User: The target is a fungal N-terminal domain-containing protein from an unclassified Hypoxylon.

Target sequence: MATLKEEVDALLTKCGALLTIGKAVYEKLEGDDVTEDNMNTVIDKMKDFNSSGERCQSLFRDIIDSDFEKEIGDLYSWPDGWEETKDKVGELSTLTGIMDSIQTECLNILGSEVL

Starting nanobody, numbered sequentially along the chain: DVQLVESGGGLVQAGGSLRVSCAASGRTLLISYIGWFRQAPGKEREFVAAINWYSDSTYYADSVKGRFTISRDSAKNTVYLQMNSLKPEDTAVYYCAALVYYDPSLLGRPEEYDYWGQGTQVTVSS

Predicted complex (target, then binder):
Amino acid sequence: MATLKEEVDALLTKCGALLTIGKAVYEKLEGDDVTEDNMNTVIDKMKDFNSSGERCQSLFRDIIDSDFEKEIGDLYSWPDGWEETKDKVGELSTLTGIMDSIQTECLNILGSEVL
Amino acid sequence: DVQLVESGGGLVQAGGSLRVSCAASGRTLLISYIGWFRQAPGKEREFVAAINWYSDSTYYADSVKGRFTISRDSAKNTVYLQMNSLKPEDTAVYYCAALVYYDPSLLGRPEEYDYWGQGTQVTVSS
Repeated sequence: MATLKEEVDALLTKCGALLTIGKAVYEKLEGDDVTEDNMNTVIDKMKDFNSSGERCQSLFRDIIDSDFEKEIGDLYSWPDGWEETKDKVGELSTLTGIMDSIQTECLNILGSEVL
Repeated sequence: DVQLVESGGGLVQAGGSLRVSCAASGRTLLISYIGWFRQAPGKEREFVAAINWYSDSTYYADSVKGRFTISRDSAKNTVYLQMNSLKPEDTAVYYCAALVYYDPSLLGRPEEYDYWGQGTQVTVSS
């Protein structure tokens, strides 16, 4: 059974990997590397990125709602010795926000090119 | 693309202090980390310090730990390297670089960084 610290570490690693994928999609769209031949592949990768990002946010909320109450009790009153985990939870919150920003920019580019 | 511009280099006496800056512009959404590297004549680029663009977590080479401090001003998209207790062996061209991959195991590997500044000279005299 994973500890809260282990669950936060695993999710941070997964979200970091997804963020890198989203940046690669964004870079292709901004660099005009999307062609008629690869358009569907880029769109599929963007859909996978968006779905995975929503799943990361859902898993984050599940950890907060379930495992935090069992071990911490309150997001705003962290016990001594939890400073590193608190920092990682803040990092997760930032990463999900950045993933939302990348999603928004990708959709804006596709909308201007397709619609 | 990401553009990086270093500034603040110069001549300083041993034991002195100097702050160099790295201003980022362009597609800064691509940045995961900003790293500082330095290169003395005839030597390879050496990792100095890095900062996580999102969390402000910091990383230092052993040779500068306790003397150098990396920080970020998110409002200005600028990263600073405060260099205290400077030694002649700190003399080098200092480069900032941007890492796109969100993977801290890559921080010390200059070949993994996608975008580089032009460099700023730091000279520490005896």

Model: Every structure and effect on binding here is a computed, presumably reasonable guess rather than a measurement.

User: For the nanobody's L30D mutant, what is the direction of any change in binding?

Model: Downward: predicted binding deteriorates. In the starting design, L30 in CDR1 rests against target K23, Y26 and E27, and its backbone hydrogen-bonds to K23. The mutant has no reliable placement on the target. Aspartate probably gives up nonpolar contact while bringing a negative charge near E27. The starting design remains the current lead.

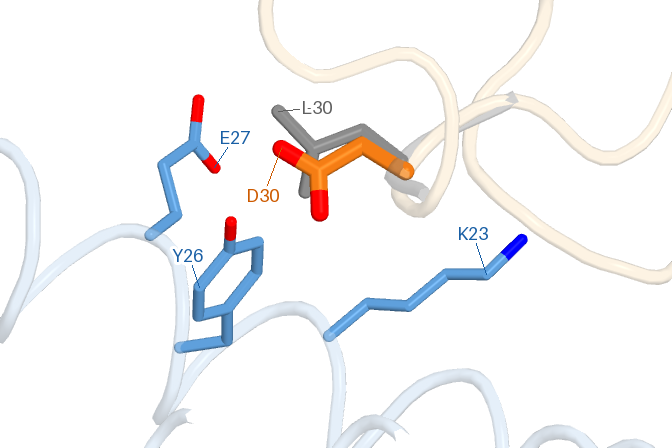
L30D overlaid on the starting pose, with the old side chain gray, the new one orange, and target K23, Y26 and E27 blue. Only one of the repeated predictions is pictured each time, with dashes for its possible hydrogen bonds; the text goes by what most predictions agree on, which may be fewer bonds.

User: Tighter or looser binding after L30K with N52K?

Model: Looser, by prediction. Besides removing the leucine, this replaces N52 in CDR2, which hydrogen-bonds to target E91. Each lysine might seem to suit a nearby glutamate, yet no dependable complex emerges. The two mutations' effects cannot be separated, and neither is kept.

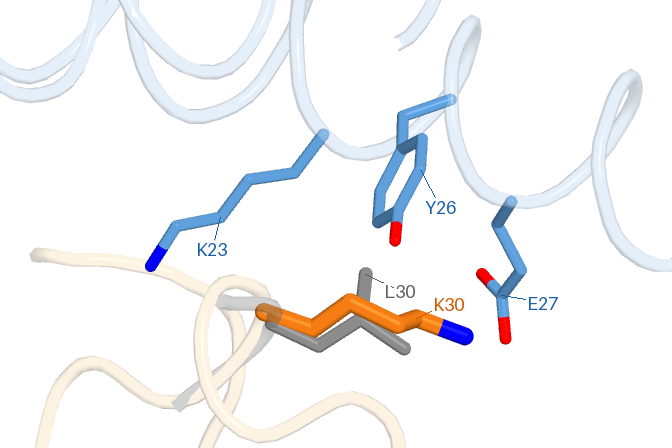
L30K overlaid on the starting pose, with target K23, Y26 and E27.

User: In which direction does Y102F push binding?

Model: Downward, in the model. Y102 in CDR3 lies against target G16, L19 and L95, and hydrogen-bonds to T20 through its backbone and to E91 through its side chain. Phenylalanine keeps the ring but lacks the hydroxyl. That suggests the E91 bond matters, though the mutant's own contacts are uncertain.

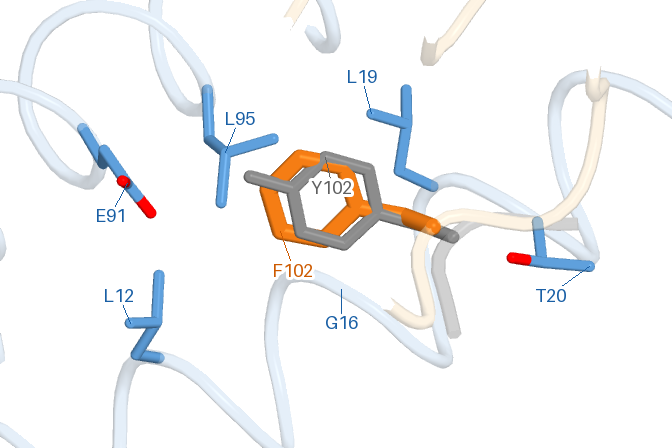
Y102F among target G16, L19, T20, E91 and L95.

User: Is the effect of I31E on affinity enhancing, neutral or detrimental?

Model: Detrimental, as computed. I31 in CDR1 hydrogen-bonds to target K23 through its backbone, which glutamate could also do, yet the mutant finds no clear binding position. The contacts do not explain this; perhaps isoleucine helps shape the loop.

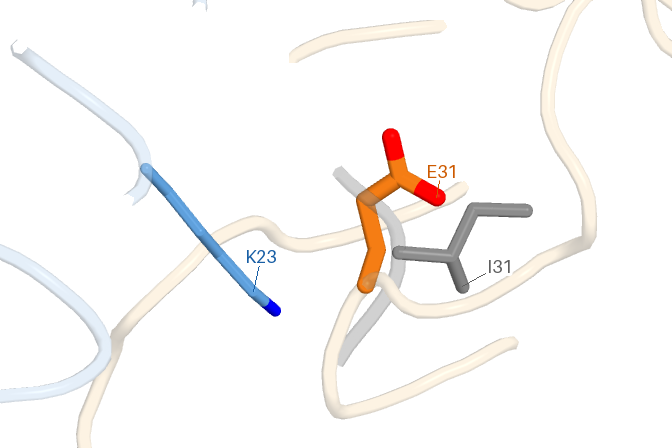
I31E overlaid on the starting pose, beside target K23.

User: Does Y54W compromise recognition of the target?

Model: Yes, predicted recognition is compromised. Y54 in CDR2 touches target L19, T94, L95 and I98 and hydrogen-bonds to K23. With tryptophan, the docking becomes uncertain. The larger ring may fit this patch poorly, and it has no hydroxyl to accept a bond from the lysine.

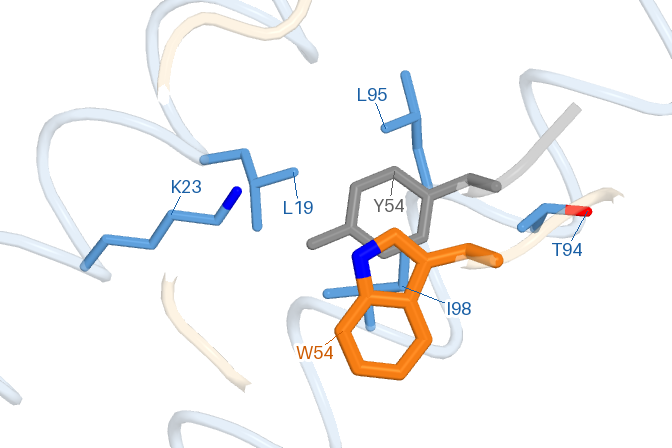
Y54W with target L19, K23, T94, L95 and I98.

User: For the P104K mutant, which way does binding change, if at all?

Model: Essentially no change is predicted. Neither proline nor lysine at this CDR3 position keeps a consistent contact with the target, which probably explains the tolerance. The starting design stays the current lead.

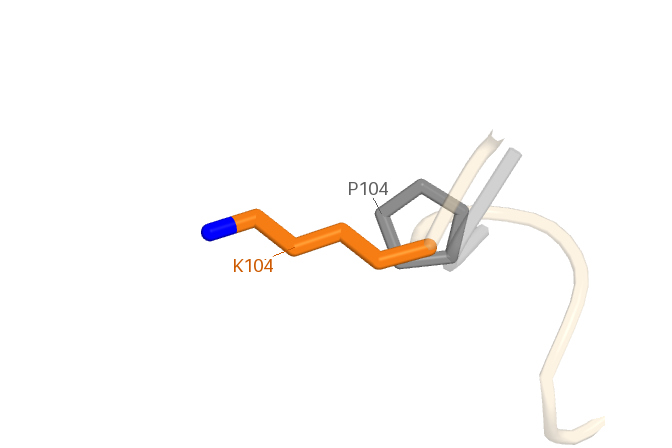
P104K, with no target residue near enough to be drawn.

User: Tighter or looser after Y102T?

Model: Looser, according to the model, and the complex is poorly defined. Threonine has a hydroxyl, but is probably too short to cover target G16, L19 and L95 while reaching E91. Taken with Y102F, this suggests the binder needs both the ring and the hydroxyl at its tip.

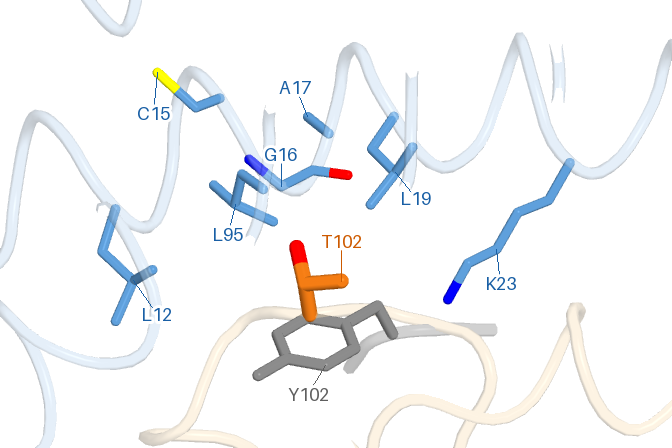
Y102T with target residues including G16, L19, K23 and L95.

User: In which direction does R27A push binding?

Model: Upward: predicted binding improves. R27 in CDR1 touches target E30, whereas alanine touches both Y26 and E30. Elsewhere, the backbone of binder framework residue D1 gains a hydrogen bond to target E30, binder L29 reaches target E105, and binder Y54 settles against target K23.

Arginine beside glutamate looks attractive, but no salt bridge is modelled there, and a small side chain may let the loop sit closer. The R27A mutant becomes the current lead.

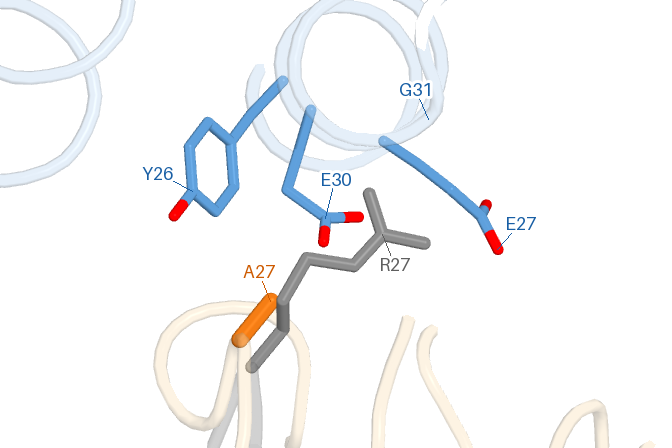
R27A beside target Y26, E27, E30 and G31.

User: How would you classify L30E for affinity: enhancing, neutral or detrimental?

Model: Strongly detrimental, by prediction. In the current lead, binder L30 still lies against target K23, Y26 and E27, while the mutant cannot be placed reliably. Glutamate's extra length over aspartate offers no rescue, consistent with a site that prefers a nonpolar side chain despite its charged neighbours.

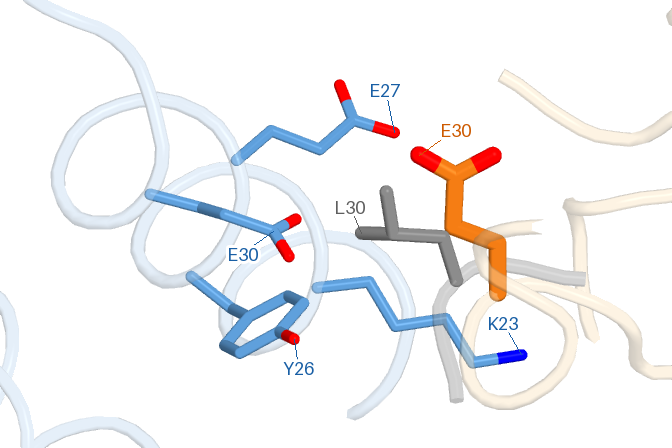
L30E with target K23, Y26, E27 and E30.

User: Does Y54P compromise recognition?

Model: Yes, severely, in the model. The current lead's Y54 hydrogen-bonds to target K23 and contacts K23, T94 and I98. Proline leaves no convincing bound arrangement. It has neither the reach nor the hydroxyl of tyrosine, and its constrained backbone may also distort CDR2.

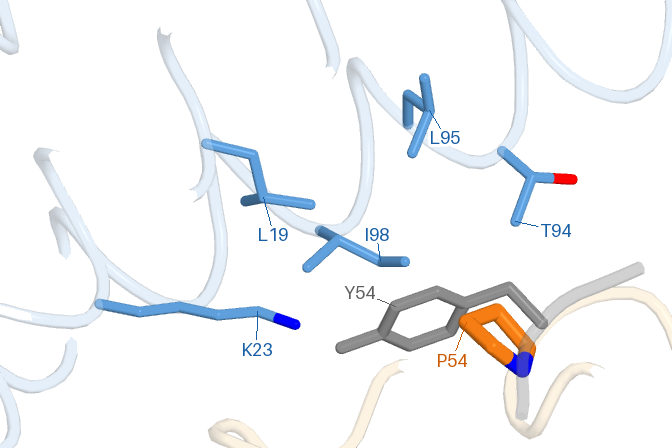
Y54P with target L19, K23, T94, L95 and I98.

User: For L30V with Y115K, what is the direction of any change in binding?

Model: Sharply downward, as computed, with no trustworthy docking. Valine is nonpolar but shorter than leucine, so it may not span target K23, Y26 and E27. Y115K also removes the CDR3 tyrosine that hydrogen-bonds to target E27. Either mutation or both could be responsible.

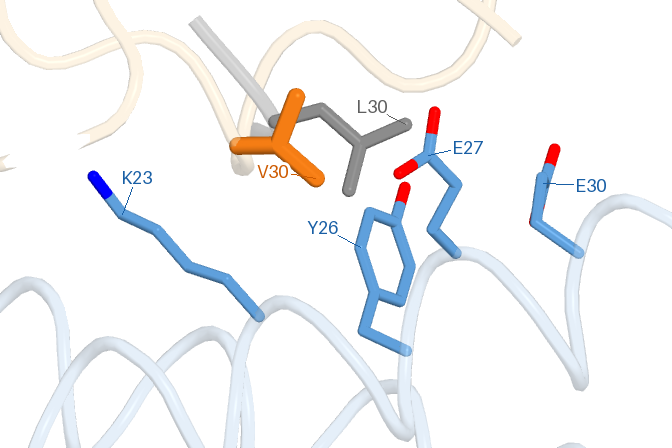
L30V beside target K23, Y26, E27 and E30.

User: Tighter or looser after S32N with Y54D?

Model: Much looser, the prediction says. Binder S32 in CDR1 and Y54 both hydrogen-bond to target K23. Aspartate could in principle pair with that lysine, but no well-defined interface appears. Losing the ring against target T94 and I98 may hurt, as may the bulkier asparagine; this mutant cannot distinguish them.

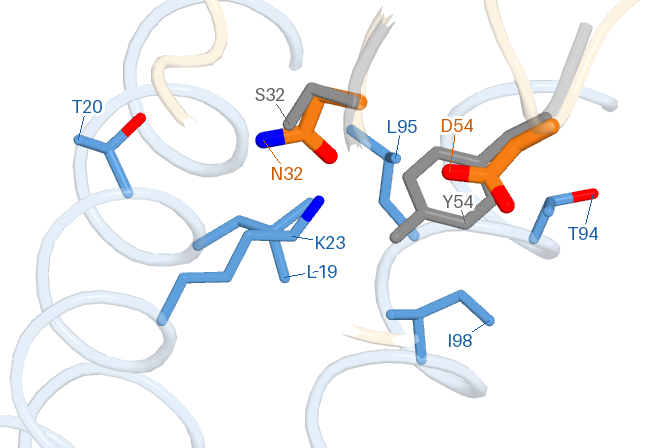
S32N and Y54D overlaid on the current lead's pose, with target L19, T20, K23, T94, L95 and I98.

User: In which direction does I31E push binding now that R27A is present?

Model: Far downward, by prediction. Binder I31 again offers only its backbone bond to target K23, and again the mutant's placement is unresolved. An indirect effect on the loop remains plausible. The larger drop may partly reflect comparison with a better design.

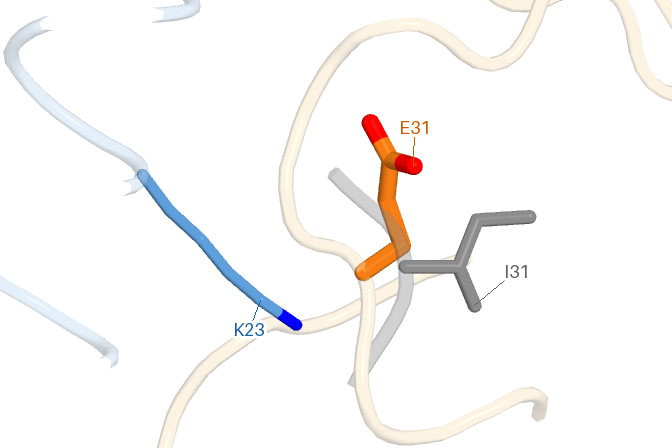
I31E overlaid on the current lead's pose, beside target K23.

User: Is S32A enhancing, neutral or detrimental for affinity?

Model: It is expected to be highly detrimental. Alanine removes just the hydroxyl through which binder S32 hydrogen-bonds to target K23, and the model no longer settles on a complex. So large an effect from so small a change suggests that this bond is important.

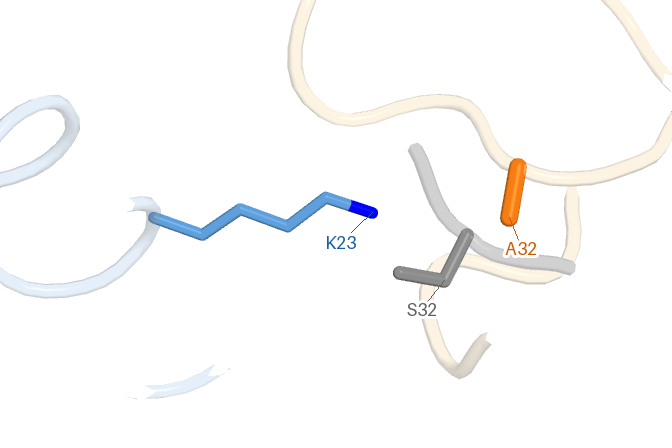
S32A beside target K23.

User: Does L30Y compromise recognition of the target?

Model: Yes, predicted recognition suffers greatly. The binder's leucine fits against target K23, Y26 and E27, but tyrosine yields no credible fit and may be too bulky or rigid. Since acidic replacements also fare poorly, both shape and nonpolar character probably count here.

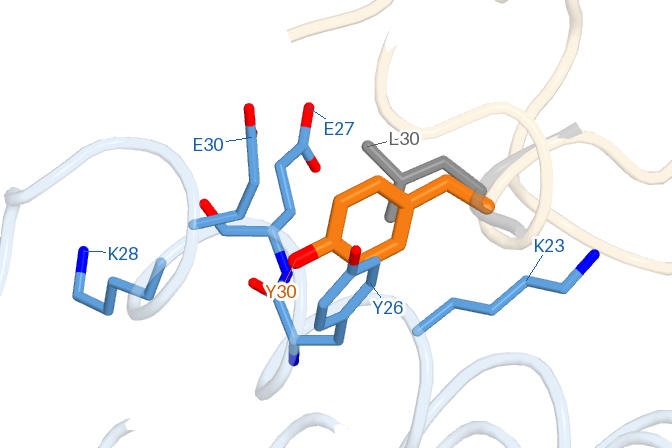
L30Y overlaid on the current lead's pose, with target K23, Y26, E27, K28 and E30.

User: For A27I with S32W, which way does binding move, if at all?

Model: Steeply downward in the model, with the new contacts undetermined. Isoleucine adds bulk where binder A27 meets target Y26 and E30, and tryptophan replaces the serine bonded to target K23. Given S32A, losing that serine could be enough, so this says little about A27I alone.

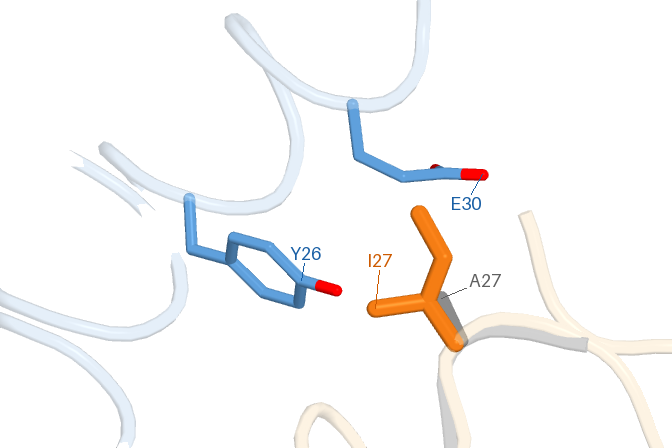
A27I overlaid on the current lead's pose, with target Y26 and E30.

User: Tighter or looser after S55Q with Y101N?

Model: Tighter, by prediction. S55 in CDR2 touches target E91; glutamine keeps that contact and adds a hydrogen bond to T94. Y101 in CDR3 rests on target T20; asparagine does too, and also hydrogen-bonds to it. Meanwhile, binder Y102 gains packing against target E91, and binder Y54 loses its packing against target K23 but keeps the hydrogen bond.

Each amide seems to have a suitable reach for its threonine, though neither mutation can be credited alone. Both join R27A in the current lead.

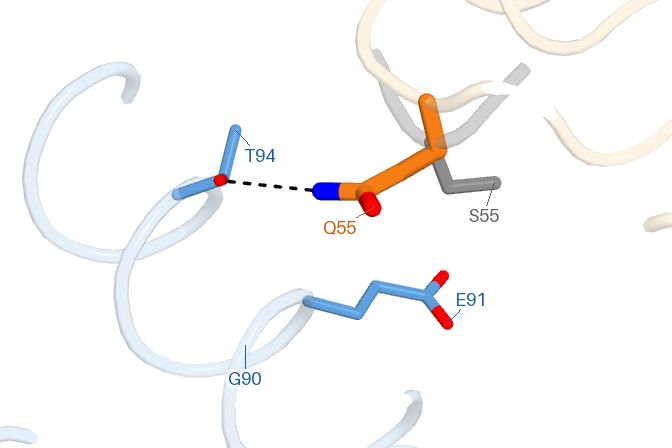
S55Q with target G90, E91 and T94.

User: In which direction does V100I with Y102R push binding?

Model: Strongly downward, as modelled, leaving no reliable complex. V100 in CDR3 touches target K23, where isoleucine might crowd. Arginine could attract target E91, but sacrifices the ring lying against G16, L19 and L95. The other Y102 mutants make Y102R the likelier cause, though V100I is not tested alone. Neither is kept.

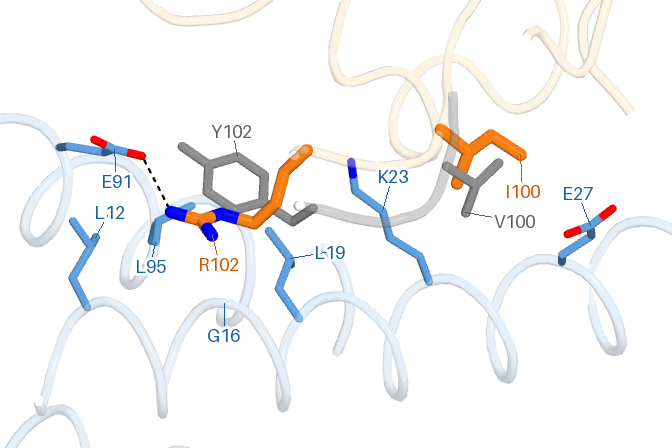
V100I and Y102R with target residues including G16, L19, K23, E91 and L95.

User: Which design is best overall?

Model: The one carrying R27A, S55Q and Y101N: DVQLVESGGGLVQAGGSLRVSCAASGATLLISYIGWFRQAPGKEREFVAAINWYQDSTYYADSVKGRFTISRDSAKNTVYLQMNSLKPEDTAVYYCAALVNYDPSLLGRPEEYDYWGQGTQVTVSS

It is predicted to bind far better than the starting nanobody, with moderate confidence in the modelled interface.

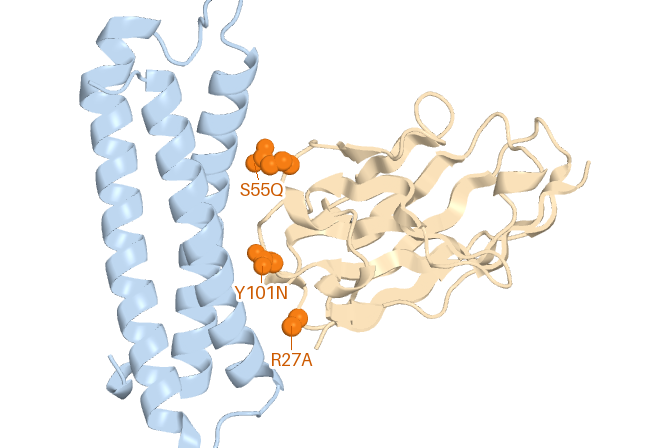
The final complex, with the target pale blue, the binder pale orange, and side chains that differ from the start as orange spheres.

User: What does this target want from a binder?

Model: The predictions favor a binder that surrounds K23 on the target's helical surface with uncharged partners. The backbones of binder L30 and I31 and the hydroxyls of S32 and Y54 supply hydrogen bonds, while L30 and V100 pack alongside. They favor keeping leucine at binder position 30, isoleucine at 31 and serine at 32, with tyrosines at 54 and 102, where each ring covers a patch and each hydroxyl reaches a charged residue.

Around that core, they favor a small alanine at binder position 27, facing target Y26 and E30, and the combination of Q55 and N101, bonded to target T94 and T20. Binder position 104 tolerates lysine without benefit.

They disfavor removing the core hydroxyls, enlarging binder L30 or Y54, and introducing a charge merely because the target has an opposite one nearby.